# Side-chain changes in a nanobody against a SnoaL-like protein

The target was a SnoaL-like domain-containing protein. Its site combined helical surfaces, bearing small hydrophobic and acidic residues, with a short strand and an adjoining loop.

Target sequence: MADLHDLVHRYLELWNTADPQVRAELADALFATGGGLTDPLVDVTGAAAVSAVVDAVREQFPGHLFRLAGEIDAHHEVARFTWELVPEAGGEPVVVGFDVAEATAEGRLGRVHGFLDKVPA

Starting nanobody: QVQLQESGGGLVQPGGSLRLSCAASGFISSIAVSYWVRQAPEKGLEWVSTILVKSGSTYYKDSVKGRFTVSRDNAKNTLYLQMNSLKPEDAAQYYCATILPDGIYYDYRGQGTQVTVSS

Backbone model:
């Protein structure tokens, strides 16, 4: 059975990984073939595409980190969680998102479906 | 909408060189990230190289580091991949891709360009 808490934490670690080579390896280990990310601003499939999106977002928000907000609520092969993009120096989140992650039978991350509850003004 | 066209592939002997080009056309606002992926017949898509357009920073898969160089001509909106010391393992269909600064993904890959390495 997939450990959805581990998968969600590794997914957030991916977003906090600055080195694209390291991040590409993390993404390859995390996502199943056909896995990816769909939210209001992104719809990509495959580890390389997810890693490229992370490159773009991190360059847009230097000095910020992604963190879990609240608990991971998981059952069967799905988990829901809230995350925040926050300045490292402190302060209020600039982005707040709500995601649902799916695990495959092989214990990898499938699709992550997201919504944005807060975006920058 | 952005259109991407790869070119520059071909047949080379091991140790040879090729320069791939990826010309972007259409209504281009800006580009945050450009990258190369490749696909060999019995394999999935493999990340090869990335360039961060704003900083100019470049990154490479370990197996191509020191042999491949990614670069970009901003005036021509063209991405390049200089491939030196080519090995049979590098034979693949090569695709370029771009990401906008606000996270919108464009995946208007052309047909790709084929790189064949044979003795």
């Amino acid at each position: 059975m997939a450990d959805l808490h581990d998968l969600v934490h590794r997914y957030l670690e991916l977003w906090n990984t600055a080195d694209p080579q390291v991040r590409a390896e993390l993404a390859d280990a995390l996502f199943a073939t056909g896995g990816g990310l769909t939210d209001p601003l992104v719809d990509v499939t495959g580890a390389a595409a997810v890693s490229a999106v992370v490159d773009a977002v991190r360059e847009q928000f230097p000095g910020h980190l992604f963190r879990l907000a609240g608990e991971i609520d998981a059952h069967h092969e799905v988990a829901r969680f809230t995350w925040e993009l926050v300045p490292e120096a402190g302060g209020e989140p600039v982005v707040v998102g709500f995601d649902v992650a799916e695990a495959t039978a092989e214990g990898r991350l499938g699709r992550v479906h997201g919504f944005l509850d807060k975006v920058p003004a | 909408q952005v259109q991407l066209q790869e070119s520059g592939g071909g047949l080379v002997q091991p140790g040879g060189s090729l320069r791939l080009s990826c010309a972007a056309s259409g209504f281009i606002s800006s580009i945050a990230v450009s990258y190369w992926v490749r696909q060999a017949p019995e394999k999935g898509l493999e990340w090869v190289s990335t360039i961060l357009v704003k900083s100019g920073s470049t990154y490479y898969k370990d197996s191509v580091k020191g042999r491949f160089t990614v670069s970009r001509d901003n005036a021509k909106n063209t991405l390049y991949l200089q491939m030196n010391s080519l090995k049979p393992e590098d034979a693949a269909q090569y695709y370029c891709a771009t990401i906008l600064p606000d996270g919108i993904y464009y995946d208007y890959r052309g047909q790709g360009t084929q790189v064949t390495v044979s003795s």

All structures and outcomes here came from computation, not from experiment. Numbering is sequential along each chain, rather than by an antibody scheme.

At the start, nanobody V33, Y35, L52 and I99 lay against the target helix spanning A52 to E59, while framework residues met target P20, Q21 and A24. Each design was built on and compared with the best so far, called the reference.

## D102S

Changing D to S at position 102 ranked worse. This CDR3 aspartate had no stable target contact, and the serine variant could not be placed reliably, so the contacts left the result unexplained.

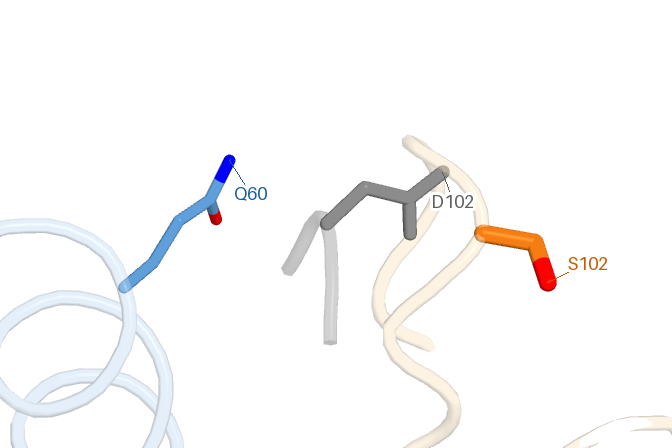
D102S overlaid on the reference pose, with the old side chain gray, the new one orange and target Q60 blue. Each close-up shows one of several predicted models, with close polar atoms joined by dashes; the discussion ignores those that don't recur across predictions.

## P101S

P to S at position 101 was predicted to boost binding greatly, and this design became the reference. Neither residue touched the target consistently. Proline restricts the backbone, so removing it may have let CDR3 settle into a more suitable shape.

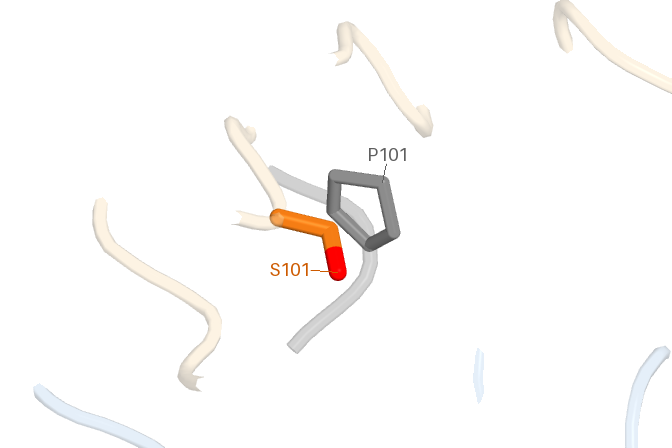
P101S, with the earlier binder overlaid on the new pose and no target residue near enough to draw.

## Y35L

With Y to L at position 35, predicted binding was sharply reduced. The CDR1 tyrosine had rested on target A48 and A52, and leucine gave no dependable pose. Alanines leave a shallow helix face, which a broad ring probably covered better than a shorter, branched chain.

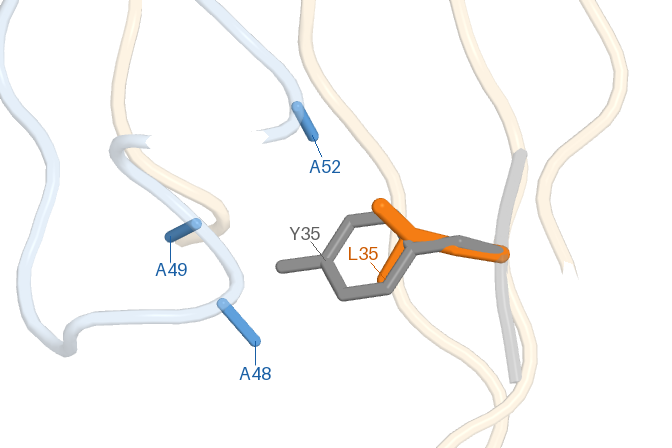
Y35L on the reference pose, beside target A48, A49 and A52.

## T50N and I99S

Pairing T to N at position 50 with I to S at position 99 ranked far worse. In CDR2, T50 had only grazed target D55, whereas I99 in CDR3 had packed against target A52 and V53. The variant's placement was uncertain. Lost hydrophobic packing was a plausible cause, but neither change was tested alone.

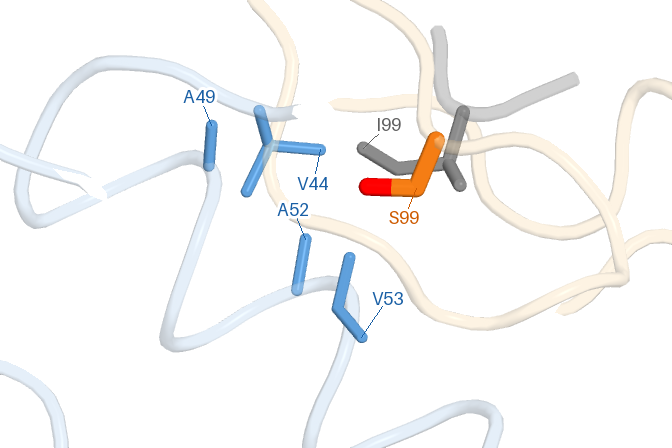
I99S on the reference pose, near target V44, A49, A52 and V53.

## D107W

D to W at position 107 was predicted to be very damaging. This CDR3 aspartate had sat against target V44 and A49 and hydrogen-bonded to the backbone of target T45. No clear pose emerged with tryptophan, which was probably too bulky and lacked the carboxylate to accept that bond.

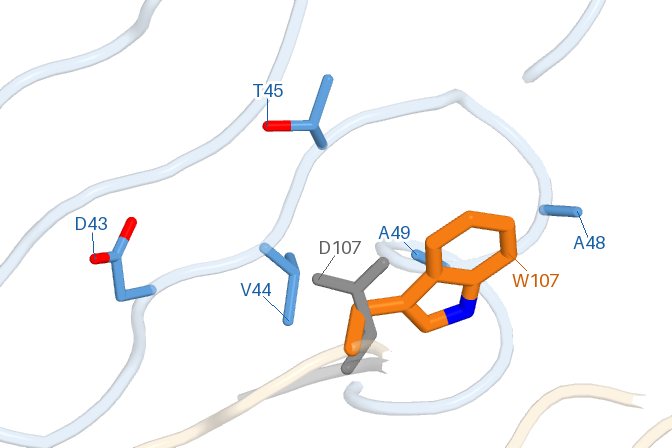
D107W on the reference pose, by target V44, T45 and A49.

## Y105K and Y106W

The design with Y to K at position 105 and Y to W at position 106 ranked much worse. In CDR3, Y105 had paired its backbone with those of target L41 and D43, covered target V42, V53, A56 and V57, and hydrogen-bonded to target Q60. Its neighbour Y106 had leaned on target D43. The variant had no reliable pose. Lysine's charge seemed ill suited to that hydrophobic patch, though the tryptophan may also have contributed.

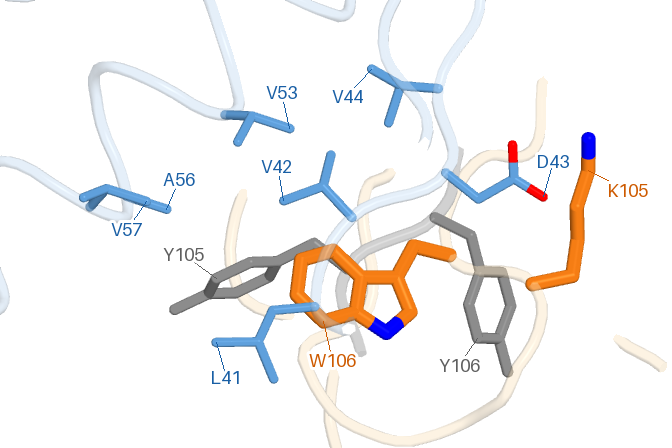
Y105K and Y106W on the reference pose, with target L41 to V44, V53, A56 and V57.

## G103L

G to L at position 103 diminished predicted binding. Both residues merely brushed target L41, so contacts offered no explanation. CDR3 may have needed glycine's backbone freedom here.

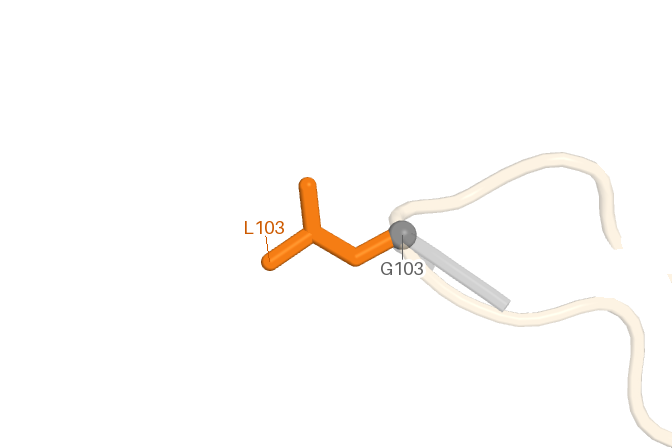
G103L, with no target residue close enough to show.

## Y35Q and I104L

Together, Y to Q at position 35 and I to L at position 104 were predicted to be strongly damaging. Nanobody Y35 had covered target A48 and A52, and I104 in CDR3 had touched target L41. The new complex could not be modelled confidently. Polar glutamine may have been a poor substitute for the ring, but this design could not separate the two effects.

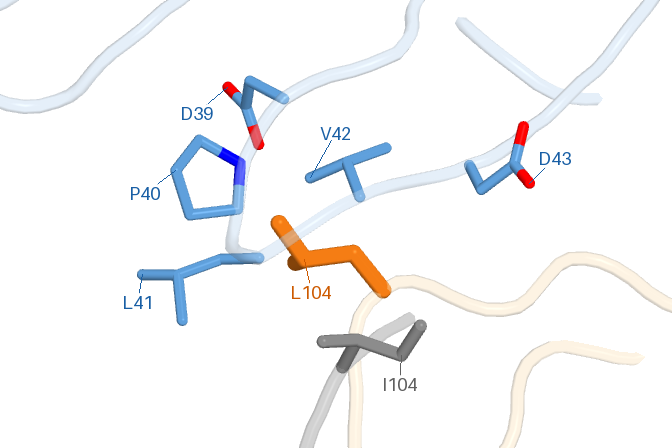
I104L on the reference pose, alongside target D39 to D43.

## Y35R and G103Q

Predicted binding was greatly reduced by Y to R at position 35 with G to Q at position 103. The pair removed the ring over target A48 and A52 and the glycine near target L41, leaving no convincing pose. Either a charge facing alanines or a less flexible loop could have been responsible.

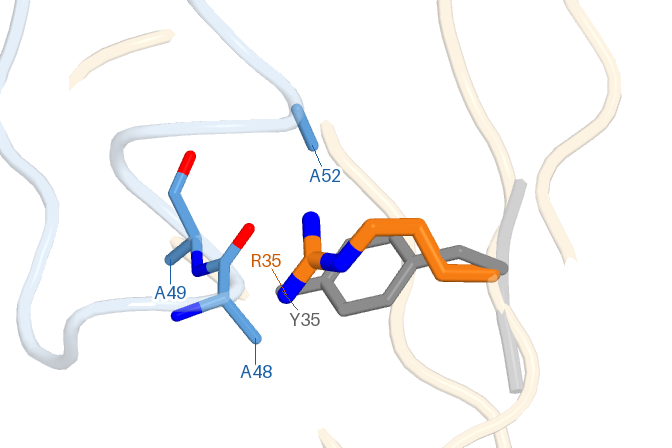
Y35R on the reference pose, facing target A48, A49 and A52.

## Y105I

Y to I at position 105 ranked far below the reference. Tyrosine had bridged the target's strand and helix, while the isoleucine variant's placement was doubtful. Hydrophobicity alone was apparently insufficient without the ring's reach and flat shape.

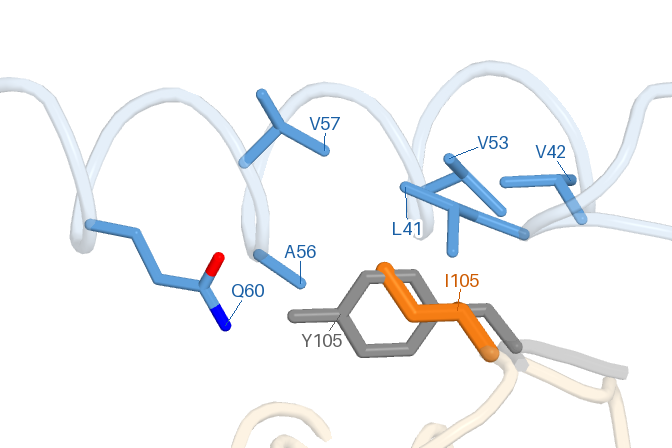
Y105I among target L41, V42, V53, A56, V57 and Q60.

## I104L

On its own, I to L at position 104 was predicted to diminish binding greatly. Leucine still packed against target L41, but framework W47 and D62 lost their packing against target P20 and Q21, respectively. Moving the side-chain branch away from the backbone may have altered CDR3 and shifted the whole nanobody.

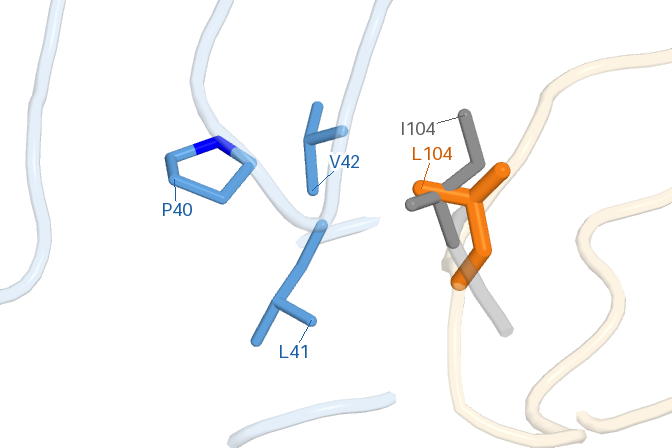
I104L next to target P40, L41 and V42.

## T50K

T to K at position 50 improved predicted binding and joined S101 in the reference. Threonine had scarcely reached target D55. Lysine formed a salt bridge with it, hydrogen-bonded to the backbone of target P20 and packed against both, so length and positive charge probably helped.

Elsewhere, nanobody V33, Y35 and Y60 gained contacts with target A52, A49 and Q21, respectively, while nanobody W47, S55 and D62 gave up interactions.

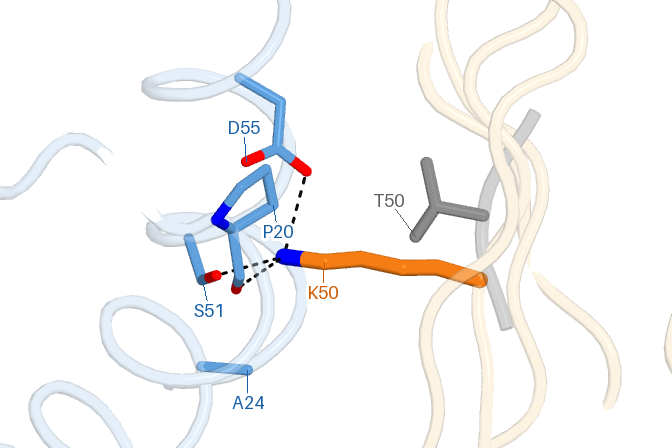
T50K with target P20, A24, S51 and D55.

## K50M and Y105W

Combining K to M at position 50 with Y to W at position 105 ranked much worse. No trustworthy pose was found. Neutral methionine could not keep the salt bridge to target D55, and tryptophan may have crowded the patch around target V53, but their shares of the loss were unknown.

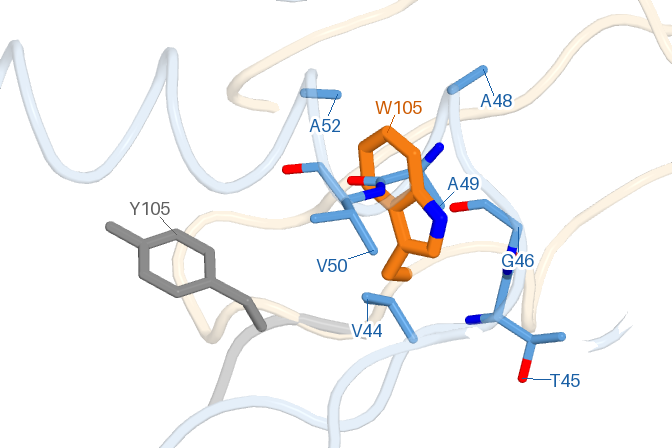
Y105W overlaid on the reference pose, with target V44, T45, A48, A49 and A52.

## Y105F

Y to F at position 105 reduced predicted binding. Phenylalanine kept the backbone pairing and hydrophobic packing but lacked the hydroxyl that had bonded to target Q60. Nanobody Y35 also lost touch with target A49. Either loss may have mattered in this background.

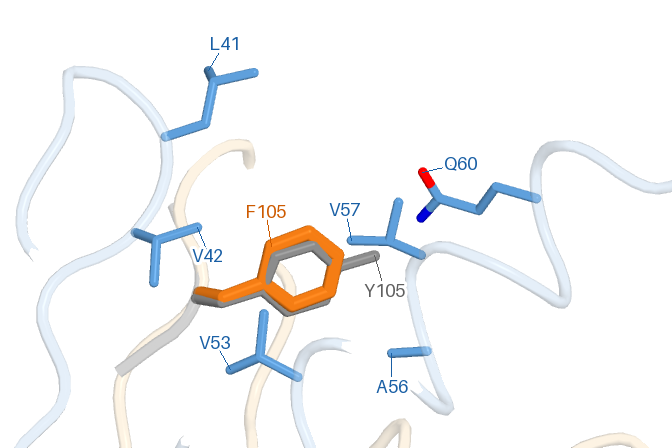
Y105F amid target L41, V42, V53, A56, V57 and Q60.

## G103W

G to W at position 103 was predicted to be damaging. Even this large ring only skimmed target L41, as glycine had, and nanobody Y35 lost its packing against target A49. As with leucine, bulk seemed to cost flexibility without adding useful contact.

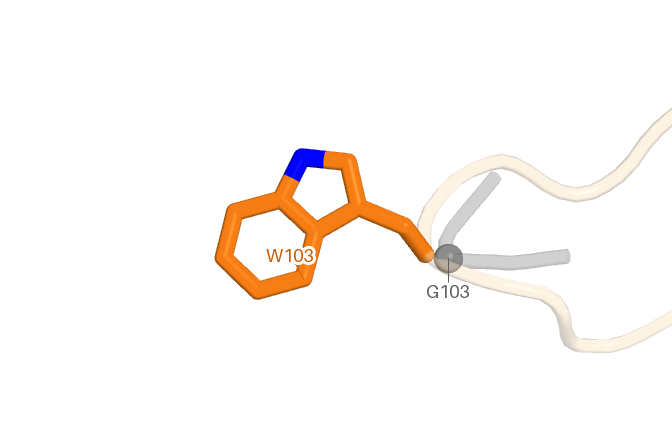
G103W, with no target residue within drawing distance.

## L52H and I104V

L to H at position 52 plus I to V at position 104 was predicted to be advantageous, and both entered the reference. In CDR2, leucine had simply lain against target D55 and E59. Histidine hydrogen-bonded to both acids and packed against target P20 and D55. Valine, branched close to the backbone like isoleucine, kept the contacts with target L41 and V42. The new hydrogen bonds offered a plausible explanation, although neither change was isolated.

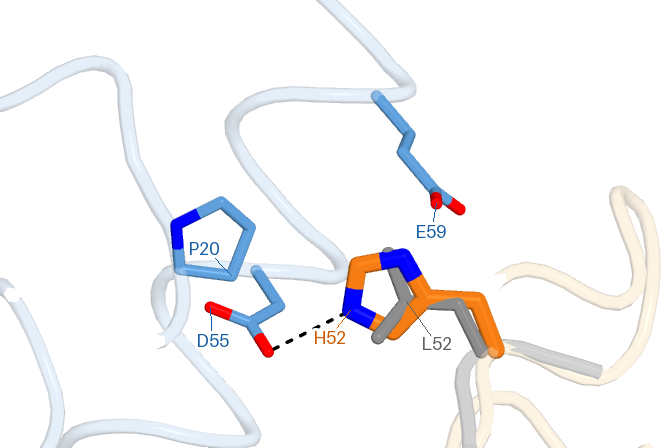
L52H beside target P20, D55 and E59.

## K50T

Reverting K to T at position 50 ranked far worse. Threonine again hardly touched target D55, forfeiting the salt bridge and the hydrogen bonds to target P20 and S51. Surrounding contacts rearranged too, with nanobody W47 losing its bond to target E25. This single change supported the case for lysine.

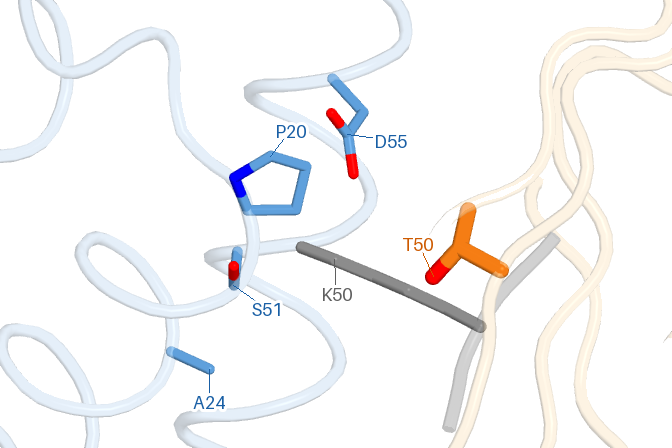
K50T near target P20, A24, S51 and D55.

## Y105F with H52 and V104 present

In this background, Y to F at position 105 left predicted binding essentially unchanged, and the reference kept tyrosine. Phenylalanine preserved the backbone pairing and hydrophobic contacts, and this time also packed against target Q60, with no losses elsewhere. The hydroxyl's value apparently depended on the surrounding interface.

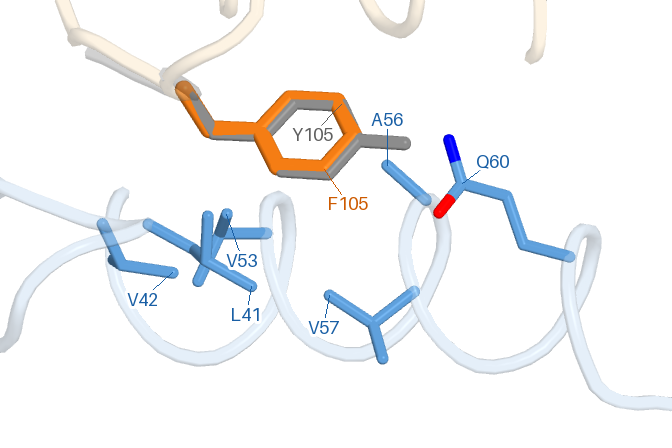
Y105F with target L41, V42, V53, A56, V57 and Q60.

## G103S and D107L

G to S at position 103 with D to L at position 107 greatly diminished predicted binding. Serine lost glycine's faint contact with target L41. Leucine still touched target V44 but lost aspartate's packing against target A49 and its bond to the target's T45 backbone. Farther away, target E25 lost contact with nanobody W47 and lay near the like charge of nanobody D62. Either change could have unsettled the pose.

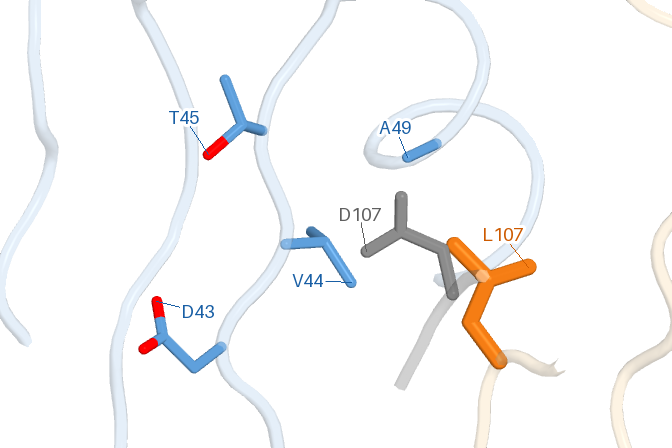
D107L beside target D43, V44, T45 and A49.

## The resulting design: P101S, T50K, L52H and I104V

The best design carried these four changes. It ranked far better than the start, and its interface was predicted with confidence.

Final nanobody: QVQLQESGGGLVQPGGSLRLSCAASGFISSIAVSYWVRQAPEKGLEWVSKIHVKSGSTYYKDSVKGRFTVSRDNAKNTLYLQMNSLKPEDAAQYYCATILSDGVYYDYRGQGTQVTVSS

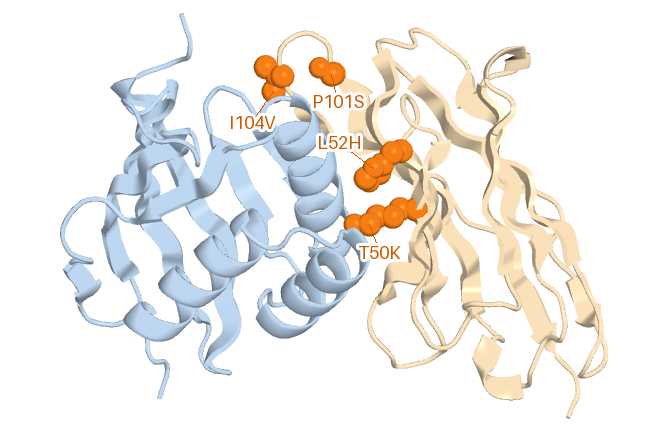
The whole complex, with the target pale blue, the nanobody pale orange and the changed side chains as orange spheres.

## What this target wanted

In CDR3, the predictions favored tyrosine at position 105, or phenylalanine in a suitable background, pairing with the target strand and covering its valine-rich patch. They also favored aspartate at 107 to bond to the target backbone, isoleucine or valine at 104, glycine at 103 and serine over proline at 101, the last two probably for loop shape.

Against the target's small hydrophobic helix residues, the predictions favored keeping nanobody Y35 and, less certainly, I99. Opposite target D55 and E59, they favored lysine at 50 and probably a hydrogen-bond donor such as histidine at 52.

On this computed evidence, the nanobody changes to avoid were losing the ring at 35 or 105, shortening and neutralizing K50, adding bulk at 103, using leucine at 104 and making 107 hydrophobic.